Biochemist: The target is a transmembrane protein from Burkholderiales.

Its sequence: MSLRPVVCAWVAGLSALAAACAPSLDWREVRPDEAGLMMLMPCKPEQRTRQLVLVGRPVQMRVLGCTADGTTWGLSTADLADPALVGPALAELRAARRLNLDGTETAVKAAQVGGMTPQAQAVRFSLAGKLPDGTSLTDQSLLFAHGTRVFHAAALGGKPSAQELETFFDGLKLQK

The starting minibinder: MSEKVKKEIKEEYKEALEEIKEYDPDKAHFVRAAGGQFLFLNEENAKLFRKFLKEILEELKEKKKK

Modelled complex:
Amino acid sequence: MSLRPVVCAWVAGLSALAAACAPSLDWREVRPDEAGLMMLMPCKPEQRTRQLVLVGRPVQMRVLGCTADGTTWGLSTADLADPALVGPALAELRAARRLNLDGTETAVKAAQVGGMTPQAQAVRFSLAGKLPDGTSLTDQSLLFAHGTRVFHAAALGGKPSAQELETFFDGLKLQK
Amino acid sequence: MSEKVKKEIKEEYKEALEEIKEYDPDKAHFVRAAGGQFLFLNEENAKLFRKFLKEILEELKEKKKK
């Protein structure tokens, strides 16, 4: 930490600047259609809408995702149209994630998303999970709600940095 | 759902992911990360999940033809 810019430490500083320009840090704004959400993603997402049954009713689930440096970054969202179903739906999505990954929750805390509807089932959690071939991986998930809409944001696999995780999860903002 | 049916669905899922991975590894990750909520909620979601996997595979196969 020299105050003098001419010392040899500047060669290391220039190398750090070159590394900071790596493509995995090219975050872009993404706004899933009709969800009222702005988010940051490190790659261009694929988007699909799929039907599933959640809390005993058919819903249209919008799914976005992309993979960068071995980590898959994703968002799923559905409108339940009934505020009484929001809490149970968040709980069901949490259980479904654990079952899908054959996983164990390793950390749990309350969700913090700007503009979210207060919900006891809104949660950020980590899973130690497995792919179907038995390969171990980590899932970082965030479940939250706005009005009657539920959201699941996730970073699956790879070894994302703390800064990348912060950019993704703290970059979620609900509009209005 | 019985444990026998759950085991069969898990094996079917594993086989489908391996096939998807041969076409597009990122799509296999997408199915796990963003679409995986289809798994094991009930029989209807298992049927919808099979339909989803078929659609993904058909789409990938069509891309390979052209």
């Amino acid at each position: 930490m020299s105050l003098r810019p001419v010392v040899c430490a500047w060669v290391a500083g220039l190398s750090a600047l070159a590394a900071a320009c790596a493509p995995s840090l090219d975050w872009r704004e993404v706004r899933p259609d009709e969800a009222g959400l702005m988010m940051l993603m490190p790659c261009k997402p694929e988007q699909r809408t799929r039907q599933l049954v959640l809390v005993g009713r058919p819903v249209q689930m919008r799914v976005l995702g992309c993979t960068a440096d071995g980590t898959t970054w994703g968002l799923s969202t559905a409108d339940l149209a009934d505020p009484a179903l929001v809490g149970p739906a968040l709980a069901e999505l949490r259980a479904a994630r654990r079952l899908n990954l054959d996983g164990t929750e390793t950390a749990v805390k309350a969700a913090q998303v700007g503009g979210m509807t207060p919900q006891a089932q809104a949660v950020r959690f980590s899973l130690a999970g497995k792919l179907p071939d038995g390969t171990s991986l980590t899932d970082q998930s965030l479940l939250f709600a706005h009005g009657t809409r539920v959201f699941h944001a996730a970073a699956l696999g790879g070894k994302p940095s703390a800064q990348e995780l912060e950019t993704f999860f703290d970059g979620l903002k609900l509009q209005k | 759902m019985s444990e026998k049916v759950k085991k069969e669905i898990k094996e079917e899922y594993k086989e489908a992911l391996e096939e998807i991975k041969e076409y597009d590894p990122d799509k296999a990750h997408f199915v796990r990360a963003a679409g995986g909520q289809f798994l094991f909620l009930n029989e209807e979601n298992a049927k919808l999940f099979r339909k989803f996997l078929k659609e993904i595979l058909e789409e990938l196969k069509e891309k390979k033809k052209k």

Structural biologist: All the structures and mutation effects we discuss are inferred from a model's predictions, not measured.

Biochemist: What does K27A+Q37M, in the binder's second helix, do?

Structural biologist: The modelled interface deteriorates, so the starting design stays. A27 gives up lysine's salt bridge to target E46, and M37 loses glutamine's hydrogen bond to target H152. Binder L17 also comes away from target P132. Either lost polar contact could matter, but this mutant cannot separate them.

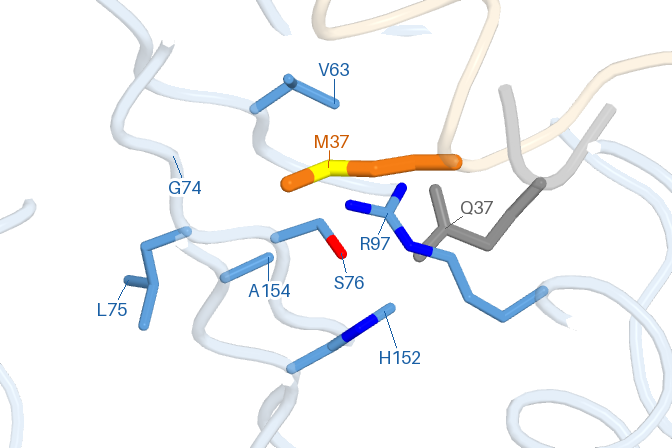
Q37M near target S76, R97 and H152, with the old side chain gray, the new one orange and target residues blue. In every panel, a dashed line is a polar contact in that particular model; the discussion ignores those that don't recur across predictions.

Biochemist: And H29D+L41M, in the second helix and the following loop?

Structural biologist: That pair is predicted to be advantageous and becomes the best design so far. H29 only grazes target T67, whereas D29 rests against it and forms a hydrogen bond. M41, like leucine, lies against target E92 and A96. The new bond is a plausible cause, though neither mutation is tested alone.

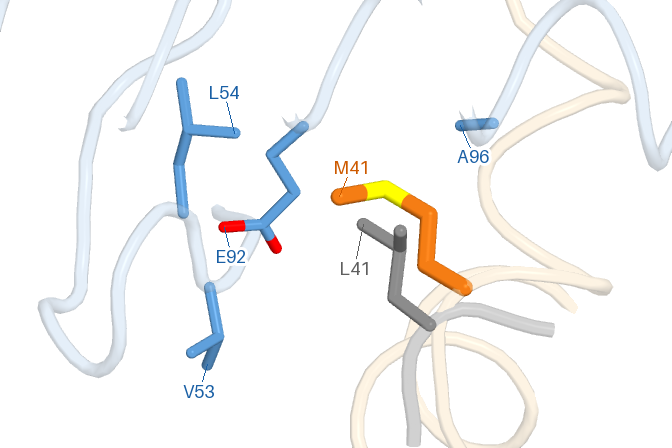
L41M beside target V53, L54, E92 and A96.

Biochemist: What about F52L, in the third helix?

Structural biologist: Computed binding goes down, and F52 stays. Its ring lies against target R48 and R50, while leucine reaches only R50. An aromatic face probably suits this pair of arginines better than a smaller, branched side chain.

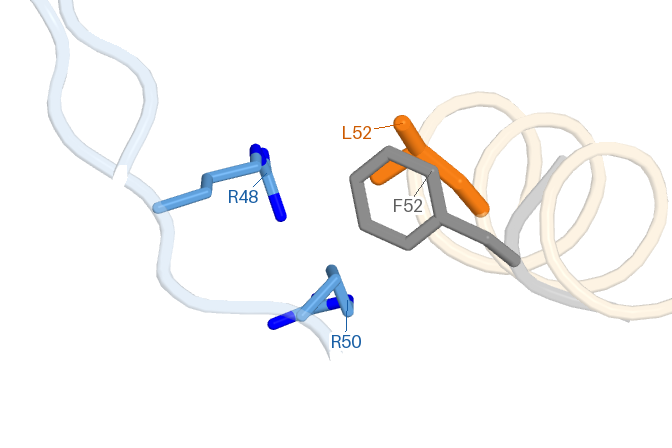
F52L with target R48 and R50.

Biochemist: How does A33F, in the second helix, fare?

Structural biologist: It is predicted to bind more tightly and is carried forward. Alanine's packing is limited to target T72; phenylalanine also reaches V63, G74, A154 and L156, keeping the backbone hydrogen bond to R97. The ring appears to fill a largely nonpolar patch on the target's strands. Binder G36 and L39 also gain backbone hydrogen bonds to target N100.

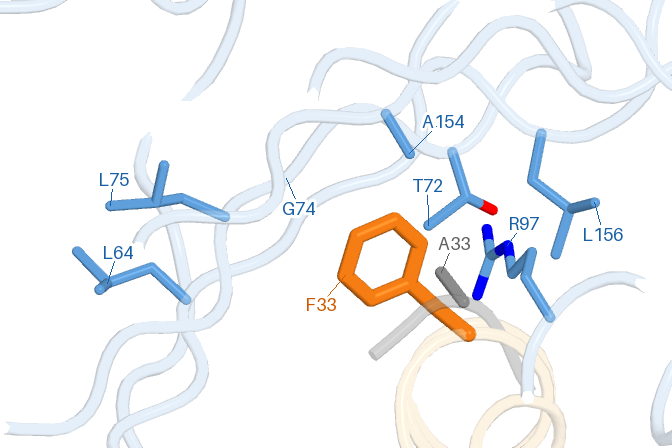
A33F among target T72, G74, A154 and L156.

Biochemist: Further along that helix, what does F38D do?

Structural biologist: This mutant is far less likely to bind, by the model. F38 nestles among target L52, M61, L93 and A96, all hydrophobic. With aspartate, the binder cannot be placed reliably, so the cost of burying a charge there is only an inference.

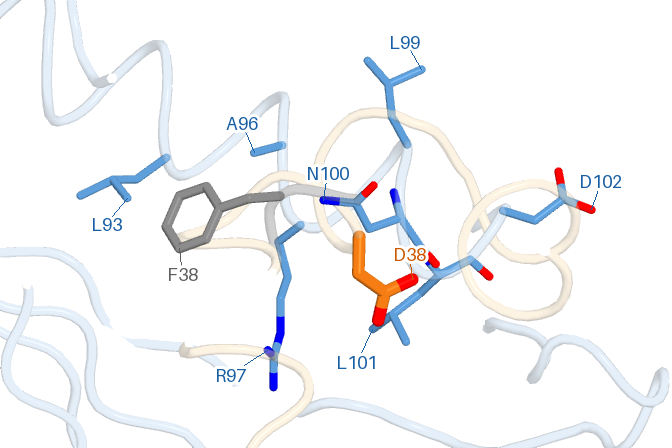
F38D overlaid on the earlier design's pose, near target L93, A96 and N100.

Biochemist: And F38S?

Structural biologist: Computed binding falls sharply again, with no dependable pose. Serine is uncharged, so charge alone cannot explain both results. Losing the large hydrophobic side chain is the likelier common cause.

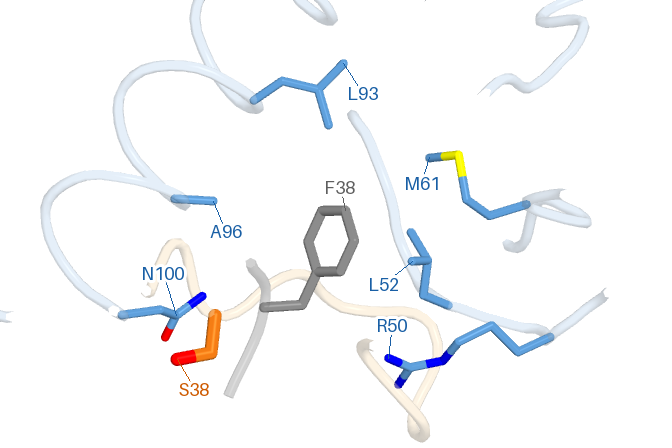
F38S overlaid on the earlier design's pose, near target L52, M61 and L93.

Biochemist: What happens with L17S+R32A, in the first and second helices?

Structural biologist: The modelled interface deteriorates greatly. In the best design so far, L17 touches target P132 and R32 lies against target L131. Shortening both may remove support around that target loop, but the mutant's placement is uncertain, and neither mutation can be blamed individually.

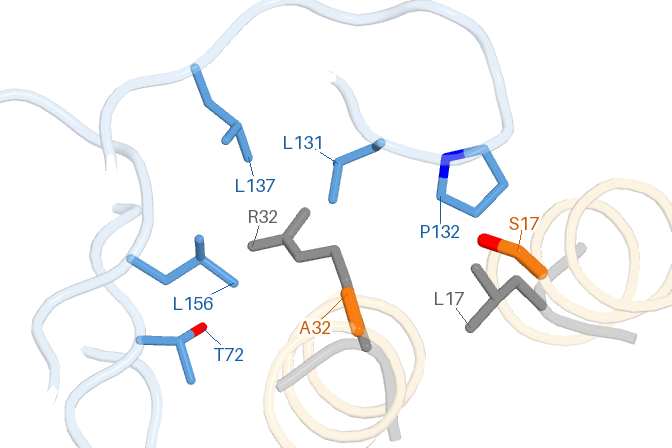
L17S+R32A with target L131, P132 and L137.

Biochemist: What does F38H give?

Structural biologist: It is predicted to bind much more weakly, and no trustworthy pose emerges. Histidine keeps a ring, but a smaller, more polar one, which presumably suits the surface around target L52 and M61 poorly.

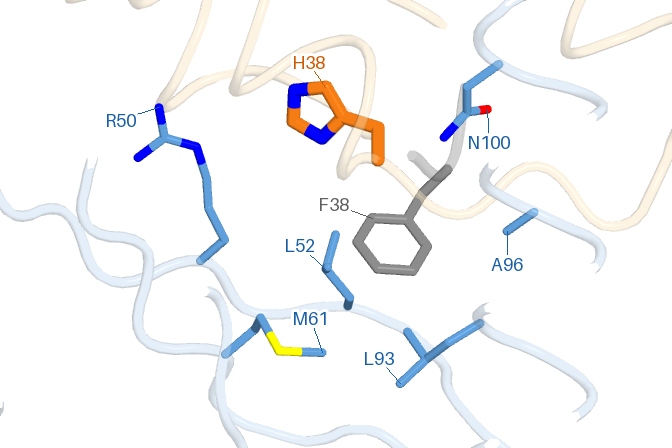
F38H among target L52, M61, L93 and A96.

Biochemist: How about F30I+F33D, both in the second helix?

Structural biologist: Together they are predicted to be severely damaging. I30 keeps target E46 and G65 and adds C66, but loses R48, V63 and L64. D33 forms a salt bridge with target R97 while giving up all the ring's packing. That bridge evidently cannot offset the combined losses.

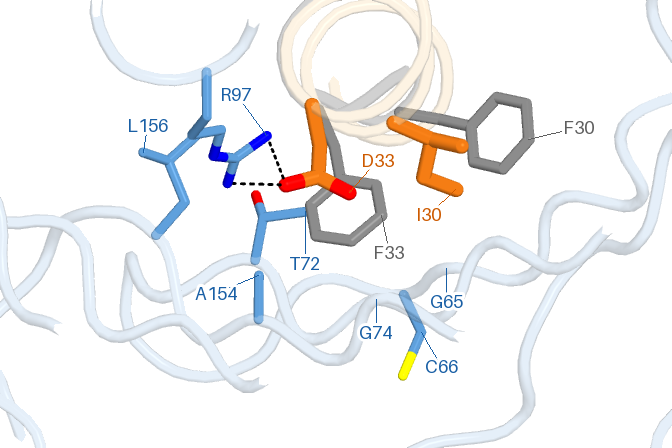
F30I+F33D near target G65, C66, T72 and R97.

Biochemist: And D29A, in the same helix?

Structural biologist: Computed binding is about the same, and D29 stays. Alanine loses the hydrogen bond to target T67 and barely reaches that residue. The bond therefore looks dispensable in this design, which cautions against crediting it for the earlier gain from H29D+L41M.

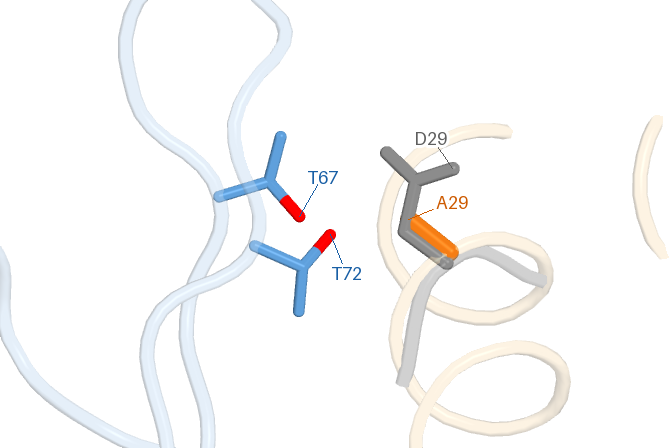
D29A beside target T67 and T72.

Biochemist: What comes of F38L?

Structural biologist: It is predicted to be tolerated, with no clear gain, so F38 remains. Leucine leans on target R50 instead of phenylalanine's hydrophobic partners. This suggests that a sizeable nonpolar side chain matters more here than aromaticity or those exact contacts.

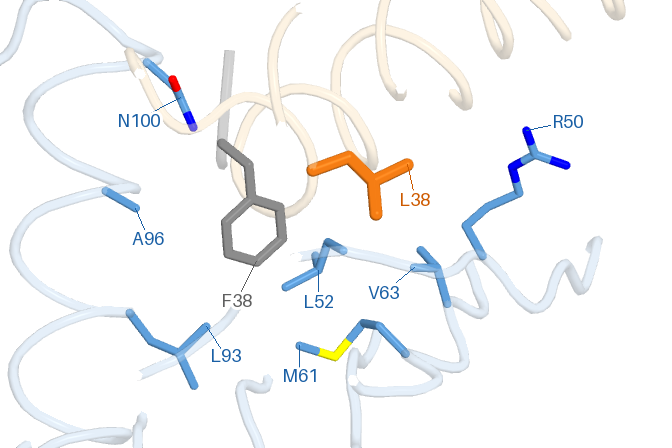
F38L with target R50, L52, M61 and L93.

Biochemist: What about F49V, in the third helix?

Structural biologist: The mutant is about as likely to bind, by the model, and is not kept. F49 only brushes target R50, and valine has no consistent target contact. Some contacts shift elsewhere, but the position seems peripheral to the interface.

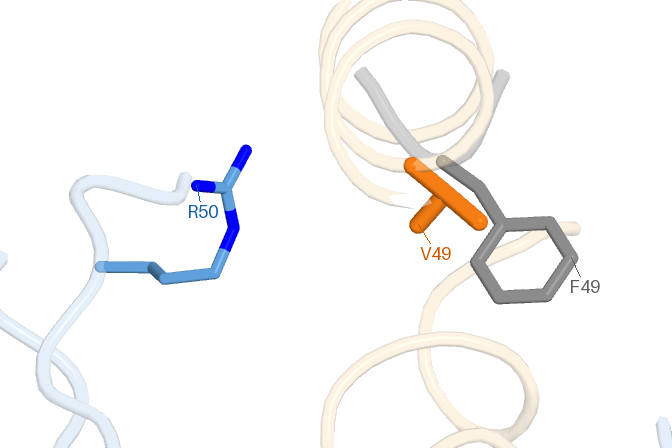
F49V near target R50.

Biochemist: And F38G?

Structural biologist: Computed binding drops steeply, leaving no reliable pose to inspect. Glycine removes the side chain that meets target L52, M61, L93 and A96, and may also loosen the binder's helix. That fits a need for hydrophobic bulk.

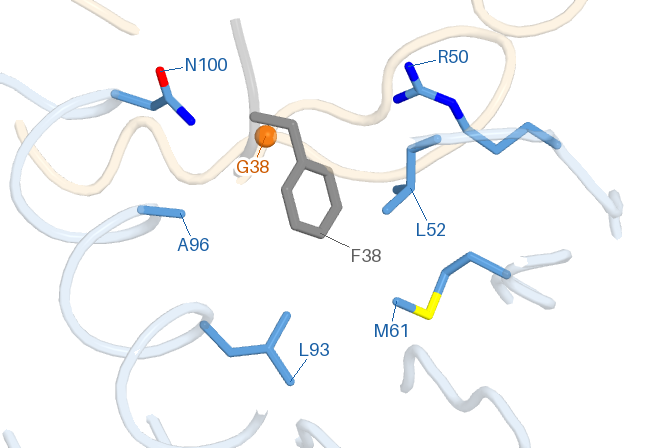
F38G overlaid on the earlier design's pose, near target L52, M61 and A96.

Biochemist: How does L48Y, in the third helix, turn out?

Structural biologist: The modelled interface holds roughly level, so L48 stays. Tyrosine keeps the contact with target L52 and adds packing and a hydrogen bond with Q51. The contacts don't explain why these additions bring no clear benefit.

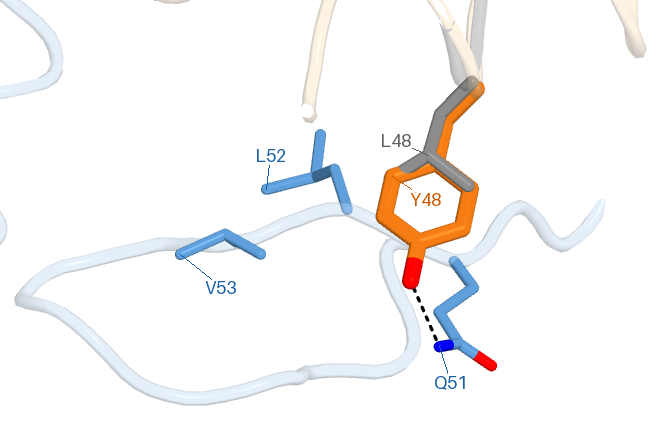
L48Y beside target Q51, L52 and V53.

Biochemist: Back in the second helix, what does F33R do?

Structural biologist: It is predicted to bind more weakly. Arginine still touches target T72 and hydrogen-bonds to the backbone of G70, but leaves V63, G74, A154 and L156. Binder D29 also loses target T67, while binder R32 gains a salt bridge to target D133. A charged tip seems a poor substitute for the ring on that nonpolar patch.

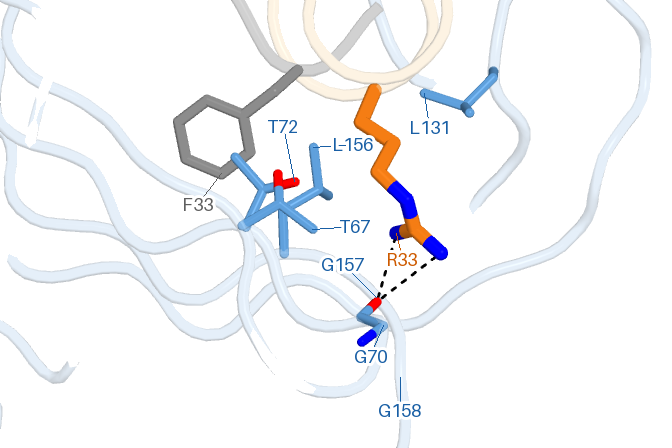
F33R near target G70, T72 and L156, with the old binder overlaid on the new pose.

Biochemist: And K27Y+F33Q?

Structural biologist: The modelled interface deteriorates badly. Y27 touches target E46 but cannot form lysine's salt bridge, and Q33 retains only target T72. Both positions lose interactions, so their shares are unclear, although the result agrees with a preference for phenylalanine at binder position 33.

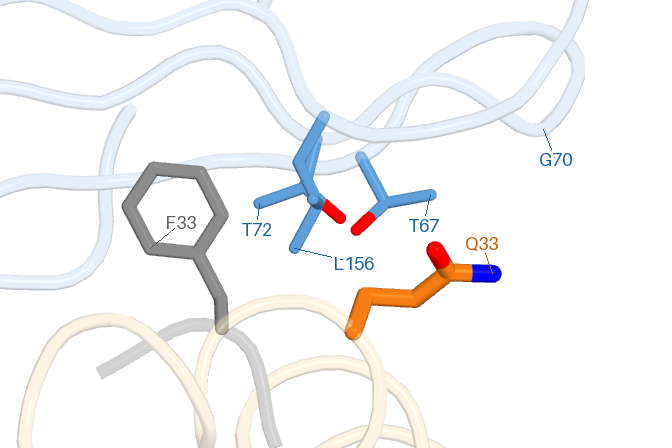
F33Q near target T67, T72 and L156, with the old binder overlaid on the new pose.

Biochemist: What does G36A, also in the second helix, do?

Structural biologist: The modelled interface improves, and the mutation is kept. The residue's backbone hydrogen bond moves from target N100 to R97. Binder Q37 gains a hydrogen bond to the backbone of target L93, while binder F38 and L39 pick up target S76 and P132, respectively. Binder F33 and L39 lose backbone bonds to the target. Alanine favors helices more than glycine does, so it may steady this segment and adjust how it sits.

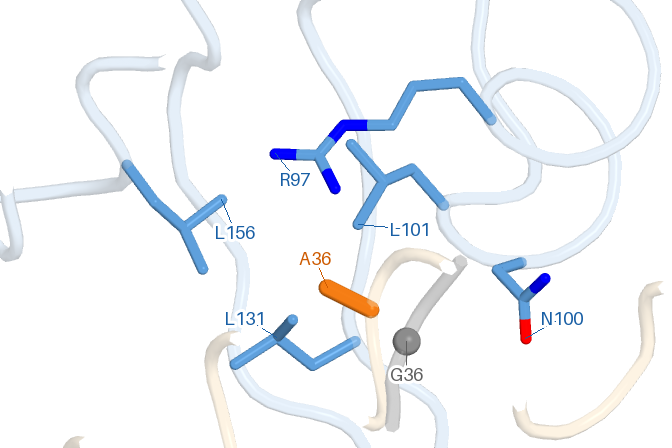
G36A among target R97, N100, L101 and L131.

Biochemist: Which design is best overall?

Structural biologist: The one carrying H29D+A33F+G36A+L41M. By the model, it is far more likely to bind than the starting design, and its interface is confidently predicted.

Its sequence: MSEKVKKEIKEEYKEALEEIKEYDPDKADFVRFAGAQFLFMNEENAKLFRKFLKEILEELKEKKKK

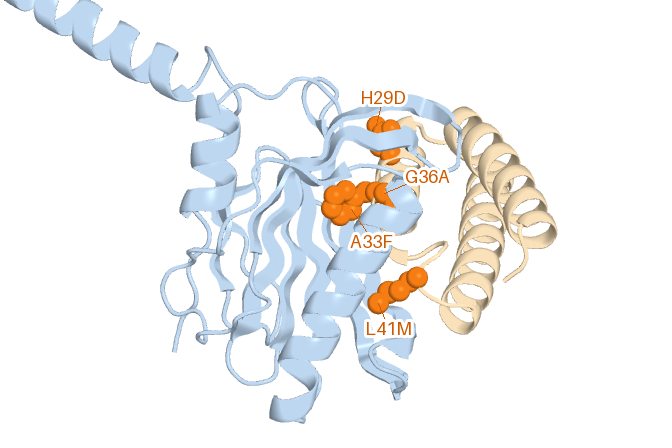
The whole final complex, with the target pale blue, the binder pale orange and side chains that differ from the start as orange spheres.

Biochemist: So what does this target want from a binder?

Structural biologist: The predictions favor a second helix that presents large hydrophobic side chains. Binder position 33 does best with phenylalanine, covering target V63, T72, G74, A154 and L156. Position 38 needs nonpolar bulk, either phenylalanine, which meets target L52 and M61, or leucine. Between them, alanine is preferred to glycine at 36. In the third helix, phenylalanine is favored over leucine at 52, against target R48 and R50.

Around that core, binder K27 pairs with target E46, binder Q37 hydrogen-bonds to target H152, and binder F30 lies across the target's strands. These look worth keeping, as do binder L17 and R32, though the evidence comes only from double mutants. Binder positions 29, 48 and 49 accept the single mutations tried.

The predictions disfavor small, polar or charged residues at 38, and trading the ring at 33 for a polar or charged side chain, even one that makes a new hydrogen bond or salt bridge.